# Designing a nanobody against Echinococcus granulosus heat shock cognate protein

The target is heat shock cognate protein from Echinococcus granulosus, possibly just one domain of it.

Target sequence: MRNSIAIANDKGRLTEEEIEQIVNAAEKFKQADKKQKSRIEARIVLENCIFSIRRKMKEGEMKQKASEEATKDILTMCETTWKWINTDEDATKEDYDLKRTNLETLVSFLVATQNPHS

Starting nanobody (numbered sequentially, not by an antibody scheme): DVQLVESGGGLVQPGGSLRLSCAASESISSAPLMAWYRQGPGEQRELVAVIMSGGTAHYADSVKGRFTISRDNAKNMVYLLMSNLRPEDTAVYYCNRDFNDPWGQGTQVTVSS

Predicted structure:
């Protein structure tokens, strides 16, 4: 029960099956690397989204448009999402993208739906 | 992972009322918010109402004044009281915790004369 590591025959050539195994393994490794890169990129995009929202709520145009109650709720959402990023080690690209989309939707919703004092 | 079960939908005439319920399989007391979404035929799922853990509620303009979201942390329940229903409120309604839970089956609300 030996590894599939190619053992050169007397002629020092790999069989076609051995070559196919090497090519298939390389492709699986390449796909895994691509998936990990995309995951890291999606995490960074989400982190930047959080920082952008926080800054806009404290110093930017949204501070002037959002009520104090909406601002508190939005910052709570940012904090909760930030904690999730730093505690969930199994998150995928799709998980990060979903969190970002949900956070952006919620922030827009809370800003658009805040009730002015009557 | 929390399982969420929506109920209370049905067929109602315009101007009618329904109360939707969402039962969670785990405690919701630590969730920062609970939300109701809806998805009409051929439409994307849209956010309808949000209730924060502290009780602050937010509503889409289309339902403001007609819908009330509430939560009962002791019973792990979230509610959506819908009044003065309109045909455009026809949709499958879903609840969700913190926007990362698996979606439940939803509950169908149909407003038709």
């Amino acid at each position: 029960m030996r590894n599939s590591i190619a053992i050169a025959n007397d002629k020092g050539r790999l069989t076609e099956e051995e070559i196919e195994q090497i090519v298939n393994a390389a492709e699986k490794f390449k796909q895994a690397d691509k998936k990990q890169k995309s995951r890291i990129e999606a995490r960074i995009v989400l982190e930047n989204c959080i920082f952008s929202i926080r800054r806009k709520m404290k110093e930017g145009e949204m501070k002037q448009k959002a009520s104090e109650e909406a601002t508190k709720d939005i910052l709570t959402m940012c904090e909760t999402t930030w904690k999730w990023i730093n505690t969930d080690e199994d998150a995928t690209k799709e998980d990060y993208d979903l969190k970002r989309t949900n956070l952006e939707t919620l922030v827009s919703f809370l800003v658009a739906t805040q009730n002015p004092h009557s | 992972d929390v399982q969420l079960v929506e109920s209370g939908g049905g067929l109602v005439q315009p101007g009618g009322s329904l109360r939707l319920s969402c039962a969670a399989s785990e405690s919701i007391s630590s969730a920062p918010l609970m939300a109701w979404y809806r998805q009409g035929p051929g439409e994307q799922r849209e956010l309808v109402a949000v209730i924060m853990s502290g009780g602050t509620a937010h509503y889409a303009d289309s339902v403001k004044g007609r819908f009330t979201i509430s939560r009962d942390n002791a019973k792990n329940m979230v509610y959506l009281l819908m009044s003065n229903l309109r045909p455009e409120d026809t949709a499958v309604y879903y609840c969700n915790r913190d926007f990362n839970d698996p979606w439940g089956q939803g509950t169908q609300v149909t407003v038709s004369s």

Every structure and binding outcome here is predicted by computation, and none has been measured.

## The CDR loops and the target's helices

Trial 1 is M52R, and the predicted effect is strongly negative. The binder's Met52, in CDR2, lies against target Asp73. Arginine might seem a natural partner for that acid, but the mutant has no reliable pose, so there are no contacts to explain the loss. The starting design remains the running best.

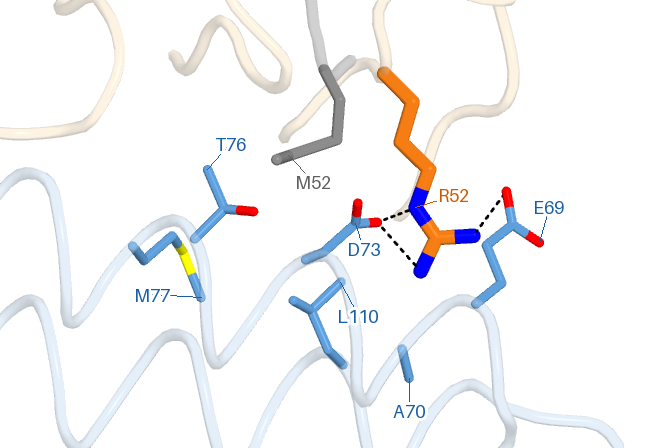
M52R, with the old side chain in gray, the new one in orange, and target residues including Glu69, Asp73 and Met77 in blue. Throughout, dashed lines are the polar contacts of just the one model drawn; the text counts only contacts that most of the models share.

Trial 2, P32G+L33F in CDR1, leaves computed binding about the same. The binder's Pro32 rests on target Met77 and Thr80, whereas glycine only grazes Asp73. Phe33 meets target Met77 and Leu106 just as Leu33 does, which suggests that either hydrophobic side chain can cover this patch. The two effects cannot be separated, and neither mutation is kept.

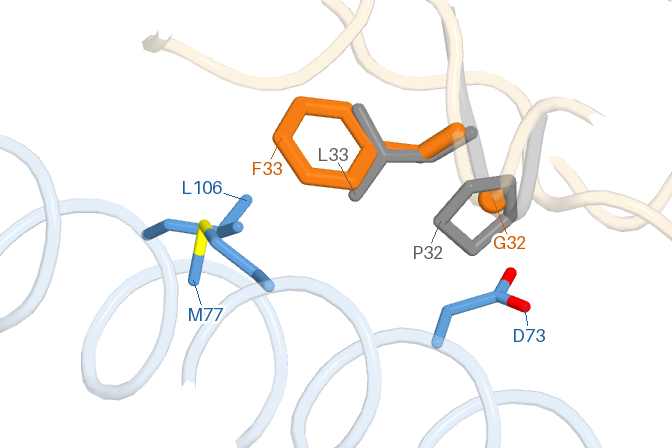
P32G+L33F near target Asp73, Met77 and Leu106, with the old binder laid onto the new pose.

Trial 3, Y59M+F99Y, is expected to enhance affinity. In CDR3, Phe99 contacts target Asn102 and Leu106 and hydrogen-bonds to Asn102 through its backbone. Tyr99 lies against target Met77 and Thr80 instead, and the binder's Val50 loses touch with target Leu106. Position 59 in CDR2 only brushes target Phe109 and Thr113, before and after. Neither mutation can take the credit alone, and both enter the running best.

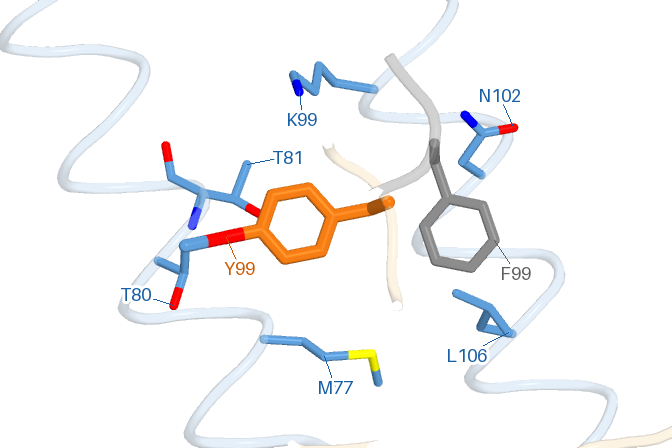
F99Y among target residues including Met77, Thr80, Asn102 and Leu106.

## The acidic patch and the CDR3 side

With T56S in trial 4, computed binding goes up. The binder's Thr56, in CDR2, hydrogen-bonds to target Glu69, while serine sits against Glu69 and bonds to Asp73. Dropping the methyl group may let the hydroxyl reach this second acid.

The pose also shifts. The binder's Pro32 moves from target Met77 to Thr80, its Met52 leaves Glu69 and Ala70 and picks up Met77, and its His58 gains Ala70, so the benefit may be spread across the interface. Ser56 is carried forward.

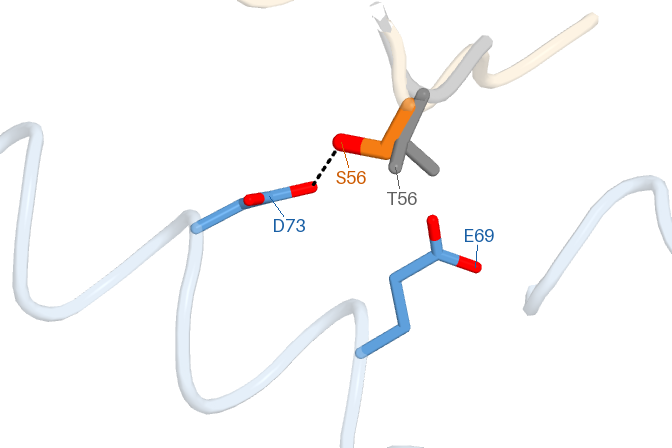
T56S beside target Glu69 and Asp73, with the old binder laid onto the new pose.

Trial 5, Y99W, is expected to hurt badly. In the running best's shifted pose, the binder's Tyr99 lies along target Lys99. Tryptophan keeps that contact and adds target Met77, so the contacts do not explain the drop. The larger ring may fit poorly, or the hydroxyl may be missed. Tyr99 stays.

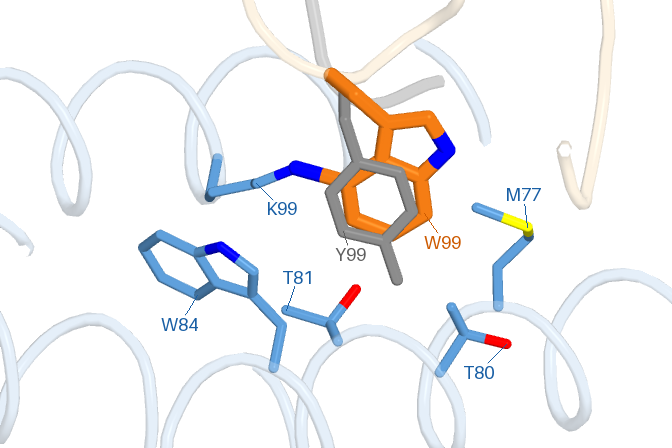
Y99W with target Met77, Thr80, Thr81, Trp84 and Lys99.

Trial 6, S56L+A57S, makes the nanobody far less likely to bind, by the model. No dependable pose emerges. Leucine cannot reproduce the hydrogen bond from Ser56 to target Asp73, which is a plausible cause. However, the binder's Ala57, which only skims target Glu69 and Pro116, changes too and may share the blame. Both mutations are dropped.

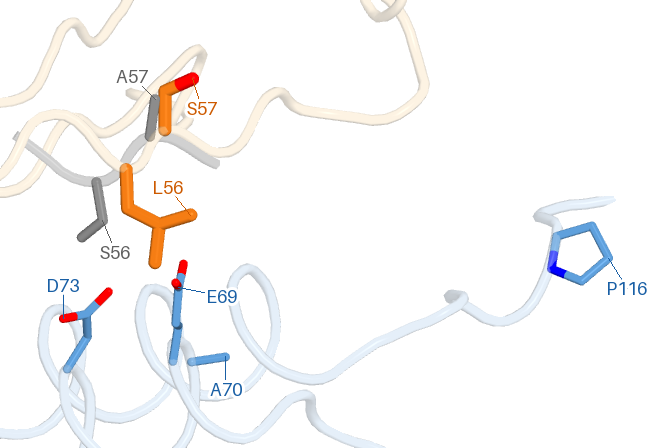
S56L+A57S with target Glu69, Ala70, Asp73 and Pro116.

## Along CDR2 and across to CDR3

M59F, in trial 7, has a negative predicted effect. Methionine and phenylalanine both make only glancing contact with target Phe109 and Thr113, so the interface offers no clear explanation. The running best keeps Met59.

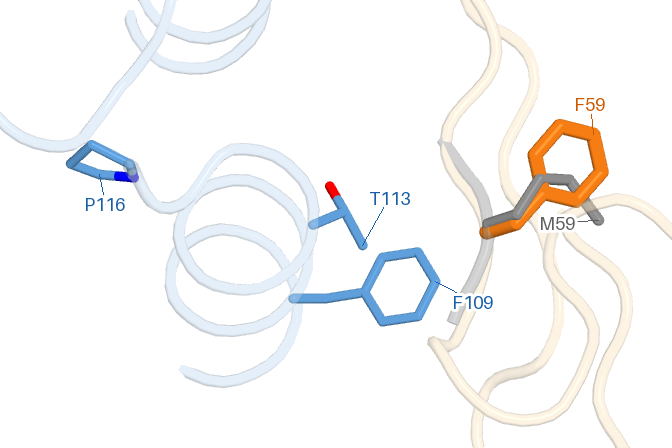
M59F near target Phe109, Thr113 and Pro116.

Trial 8 combines M52F+Y99F, and the predicted effect is about neutral. The binder's Met52 touches target Asp73 and Met77, while Phe52 spreads over Glu69, Ala70, Asp73, Ile74 and Leu110. Binder position 99 trades target Lys99 for Met77, Asn102 and Leu106.

As the pose moves, the binder's Ser53 gains a backbone hydrogen bond to target Asp73, but its Ser56 loses both Glu69 and Asp73. Gains and losses may cancel, and the running best is unchanged.

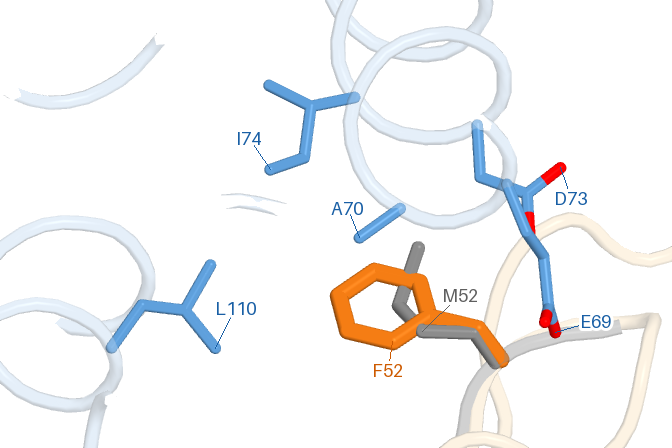
M52F with target Glu69, Ala70, Asp73, Ile74 and Leu110, the old binder laid onto the new pose.

Computed binding goes down with S56G in trial 9. Glycine has no hydroxyl to offer target Asp73 and hardly reaches Glu69. The binder's Met52 and His58 also lose target Met77 and Ala70, respectively. This suggests that serine's advantage involves its hydrogen bond as well as its small size, and Ser56 is retained.

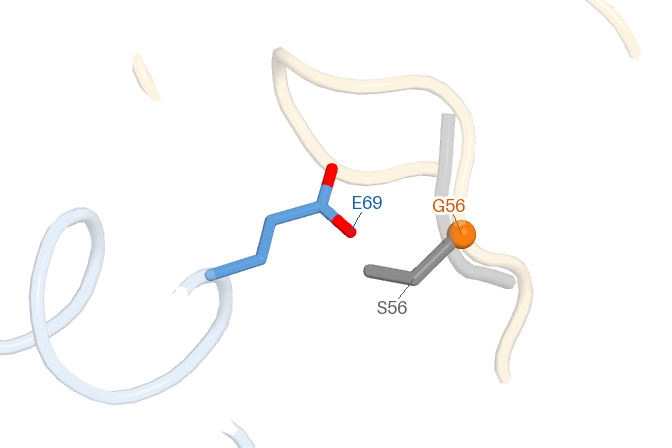
S56G beside target Glu69, with the old binder laid onto the new pose.

Trial 10, M59A, is expected to reduce affinity sharply. Alanine grazes target Phe109 and Thr113 just as methionine does, so again the contacts give no reason. Since both a ring and a short side chain fare worse, Met59 may help to shape CDR2. It stays in place.

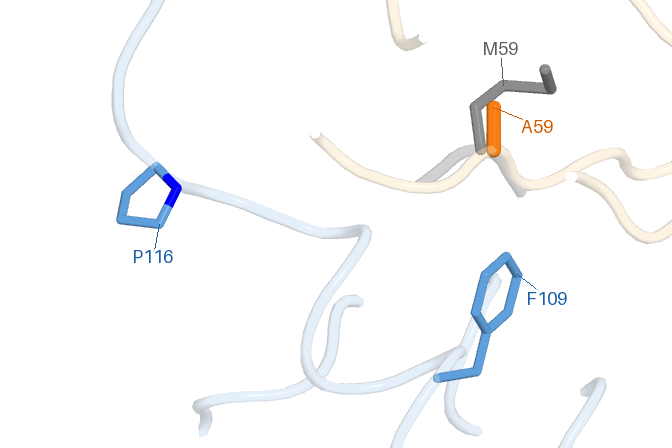
M59A near target Phe109 and Pro116.

For N100Q in trial 11, the predicted effect is strongly negative. The binder's Asn100, in CDR3, sits against target Leu98, whereas the longer glutamine leaves it and only brushes Thr80 and Lys99. The binder's His58 gains a hydrogen bond to target Thr113 but loses Ala70, and its Met52 loses Met77. The amide group is the same, so its reach probably matters. Asn100 is kept.

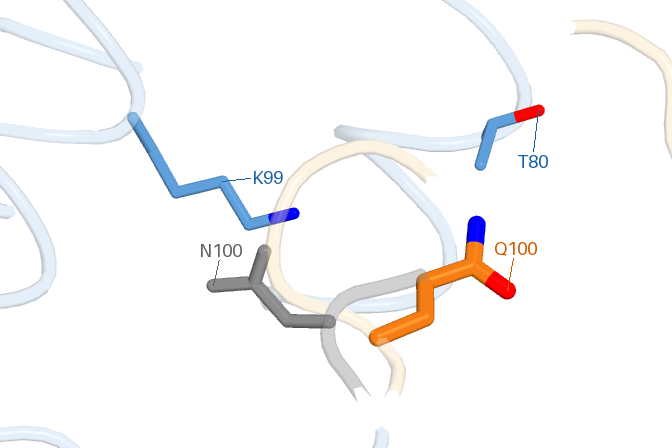
N100Q near target Thr80 and Lys99, with the old binder laid onto the new pose.

## CDR2 around target Glu69 and Asp73

Trial 12, M52T, leaves the nanobody less likely to bind, by the model. Threonine hydrogen-bonds to target Glu69 but gives up methionine's contacts with Asp73 and Met77. CDR1 picks up contacts with target Asp73 and Leu110, while the binder's Ser56 loses both acids. The new bond apparently does not repay those losses, and Met52 remains.

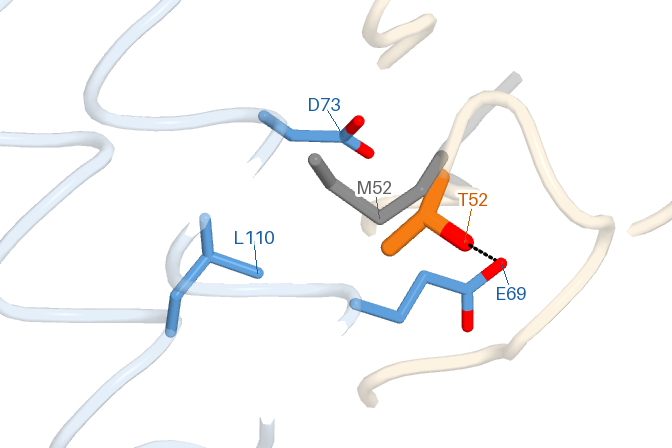
M52T with target Glu69, Asp73 and Leu110, the old binder laid onto the new pose.

S56R, in trial 13, makes little difference to computed binding. Arginine lies against target Glu69 and Asp73 and replaces serine's hydrogen bond to Asp73 with a salt bridge. It also brings its positive charge close to target Lys72, and the binder's His58 loses target Ala70. Those costs may offset the attraction. Ser56 stays in the running best.

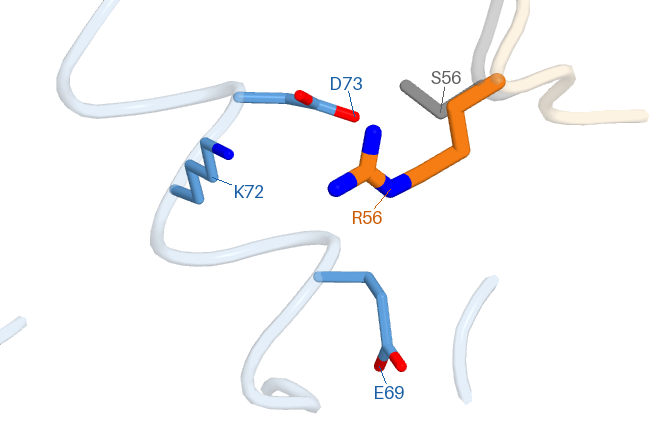
S56R with target Glu69, Lys72 and Asp73.

Trial 14 is H58Y, and computed binding goes up by a large margin. The binder's His58 already contacts target Ala70, Phe109 and Leu110 and hydrogen-bonds to Asp73. Tyrosine keeps all of this and also presses against Asp73, Thr113 and Gln114. The binder's Ser56 adds a hydrogen bond to target Glu69, although its Met52 loses Met77.

Tyrosine probably suits this mixed site because its larger ring covers more hydrophobic surface while its hydroxyl can still donate to the acid. Tyr58 joins the running best.

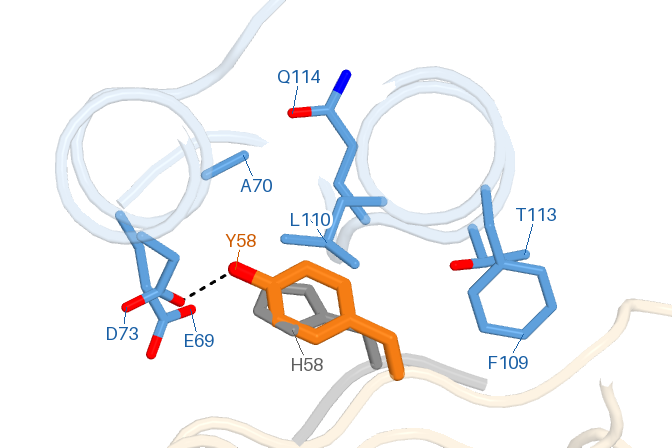
H58Y among target residues including Ala70, Asp73, Phe109, Leu110, Thr113 and Gln114.

Trial 15, S56E+Y58H, is expected to hurt greatly. Glu56 hydrogen-bonds to target Ser67 and Gln114, and through its backbone to Glu69, but puts a negative charge beside that acid. His58 bonds to target Thr113 and Gln114, leaving neither mutated position bonded to Asp73.

The pose shifts, breaking the hydrogen bond from binder Lys64 to the target Thr113 backbone and the salt bridge from binder Asp98 to target Lys99. Repulsion and the loss of tyrosine may both contribute, and the pair is discarded.

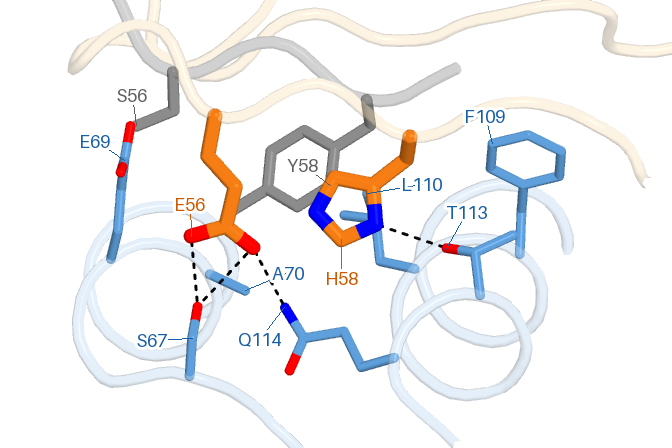
S56E+Y58H with target residues including Ser67, Glu69, Phe109, Thr113 and Gln114.

## CDR3 around target Lys99 and Asn102

With Y99F in trial 16, computed binding falls steeply. In the running best, the binder's Tyr99 now contacts target Lys99, Asn102 and Leu106, with a backbone hydrogen bond to Asn102. Phenylalanine still touches Asn102 and Leu106 but loses Lys99 and that bond. The binder also loses its Asp98 salt bridge, its Val50 contact with target Leu110, and the close fit of Tyr58 against target Asp73.

The hydroxyl may therefore help to seat the loop indirectly. The same mutation is tolerated in trial 8, but alongside M52F and in a different pose. Tyr99 is kept.

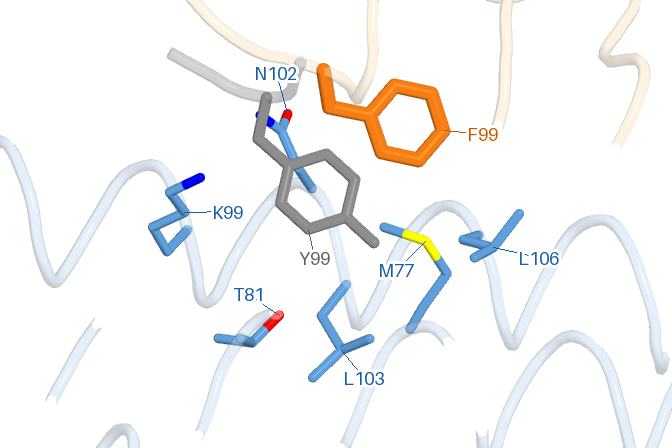
Y99F with target residues including Lys99, Asn102 and Leu106.

## The interface as a whole

The overall best is the design from trial 14, carrying T56S+H58Y+Y59M+F99Y. By the model, it is far more likely to bind than the starting nanobody.

Final sequence: DVQLVESGGGLVQPGGSLRLSCAASESISSAPLMAWYRQGPGEQRELVAVIMSGGSAYMADSVKGRFTISRDNAKNMVYLLMSNLRPEDTAVYYCNRDYNDPWGQGTQVTVSS

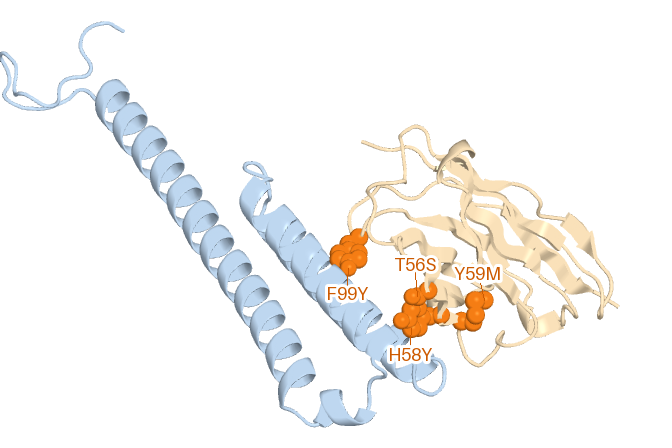
The final complex, with the target in pale blue, the binder in pale orange, and side chains that differ from the start as orange spheres.

The predictions favor a CDR2 that offers hydrogen bonds to target Asp73 while covering the hydrophobic surface at Phe109 and Leu110. Tyrosine at binder position 58 does both. Position 56 does well with a small donor, serine, and arginine brings no net gain. Methionine is favored over the single replacements tried at 52 and 59, although 59 makes little direct contact.

In CDR3, the predictions favor tyrosine at 99 and the short amide of Asn100, which reaches the target's Asp95 backbone, next to the salt bridge from binder Asp98 to target Lys99. The binder's nonpolar Leu33, Leu47, Val50 and Ala60 together cover target Met77, Leu106, Phe109 and Leu110, though no trial tests them individually.

The changes to avoid, by the model, are arginine or threonine at 52, glycine at 56, alanine or phenylalanine at 59, tryptophan or a lone switch to phenylalanine at 99, and glutamine at 100. Leucine and glutamate at 56 also look unfavorable, but each appears only alongside another mutation.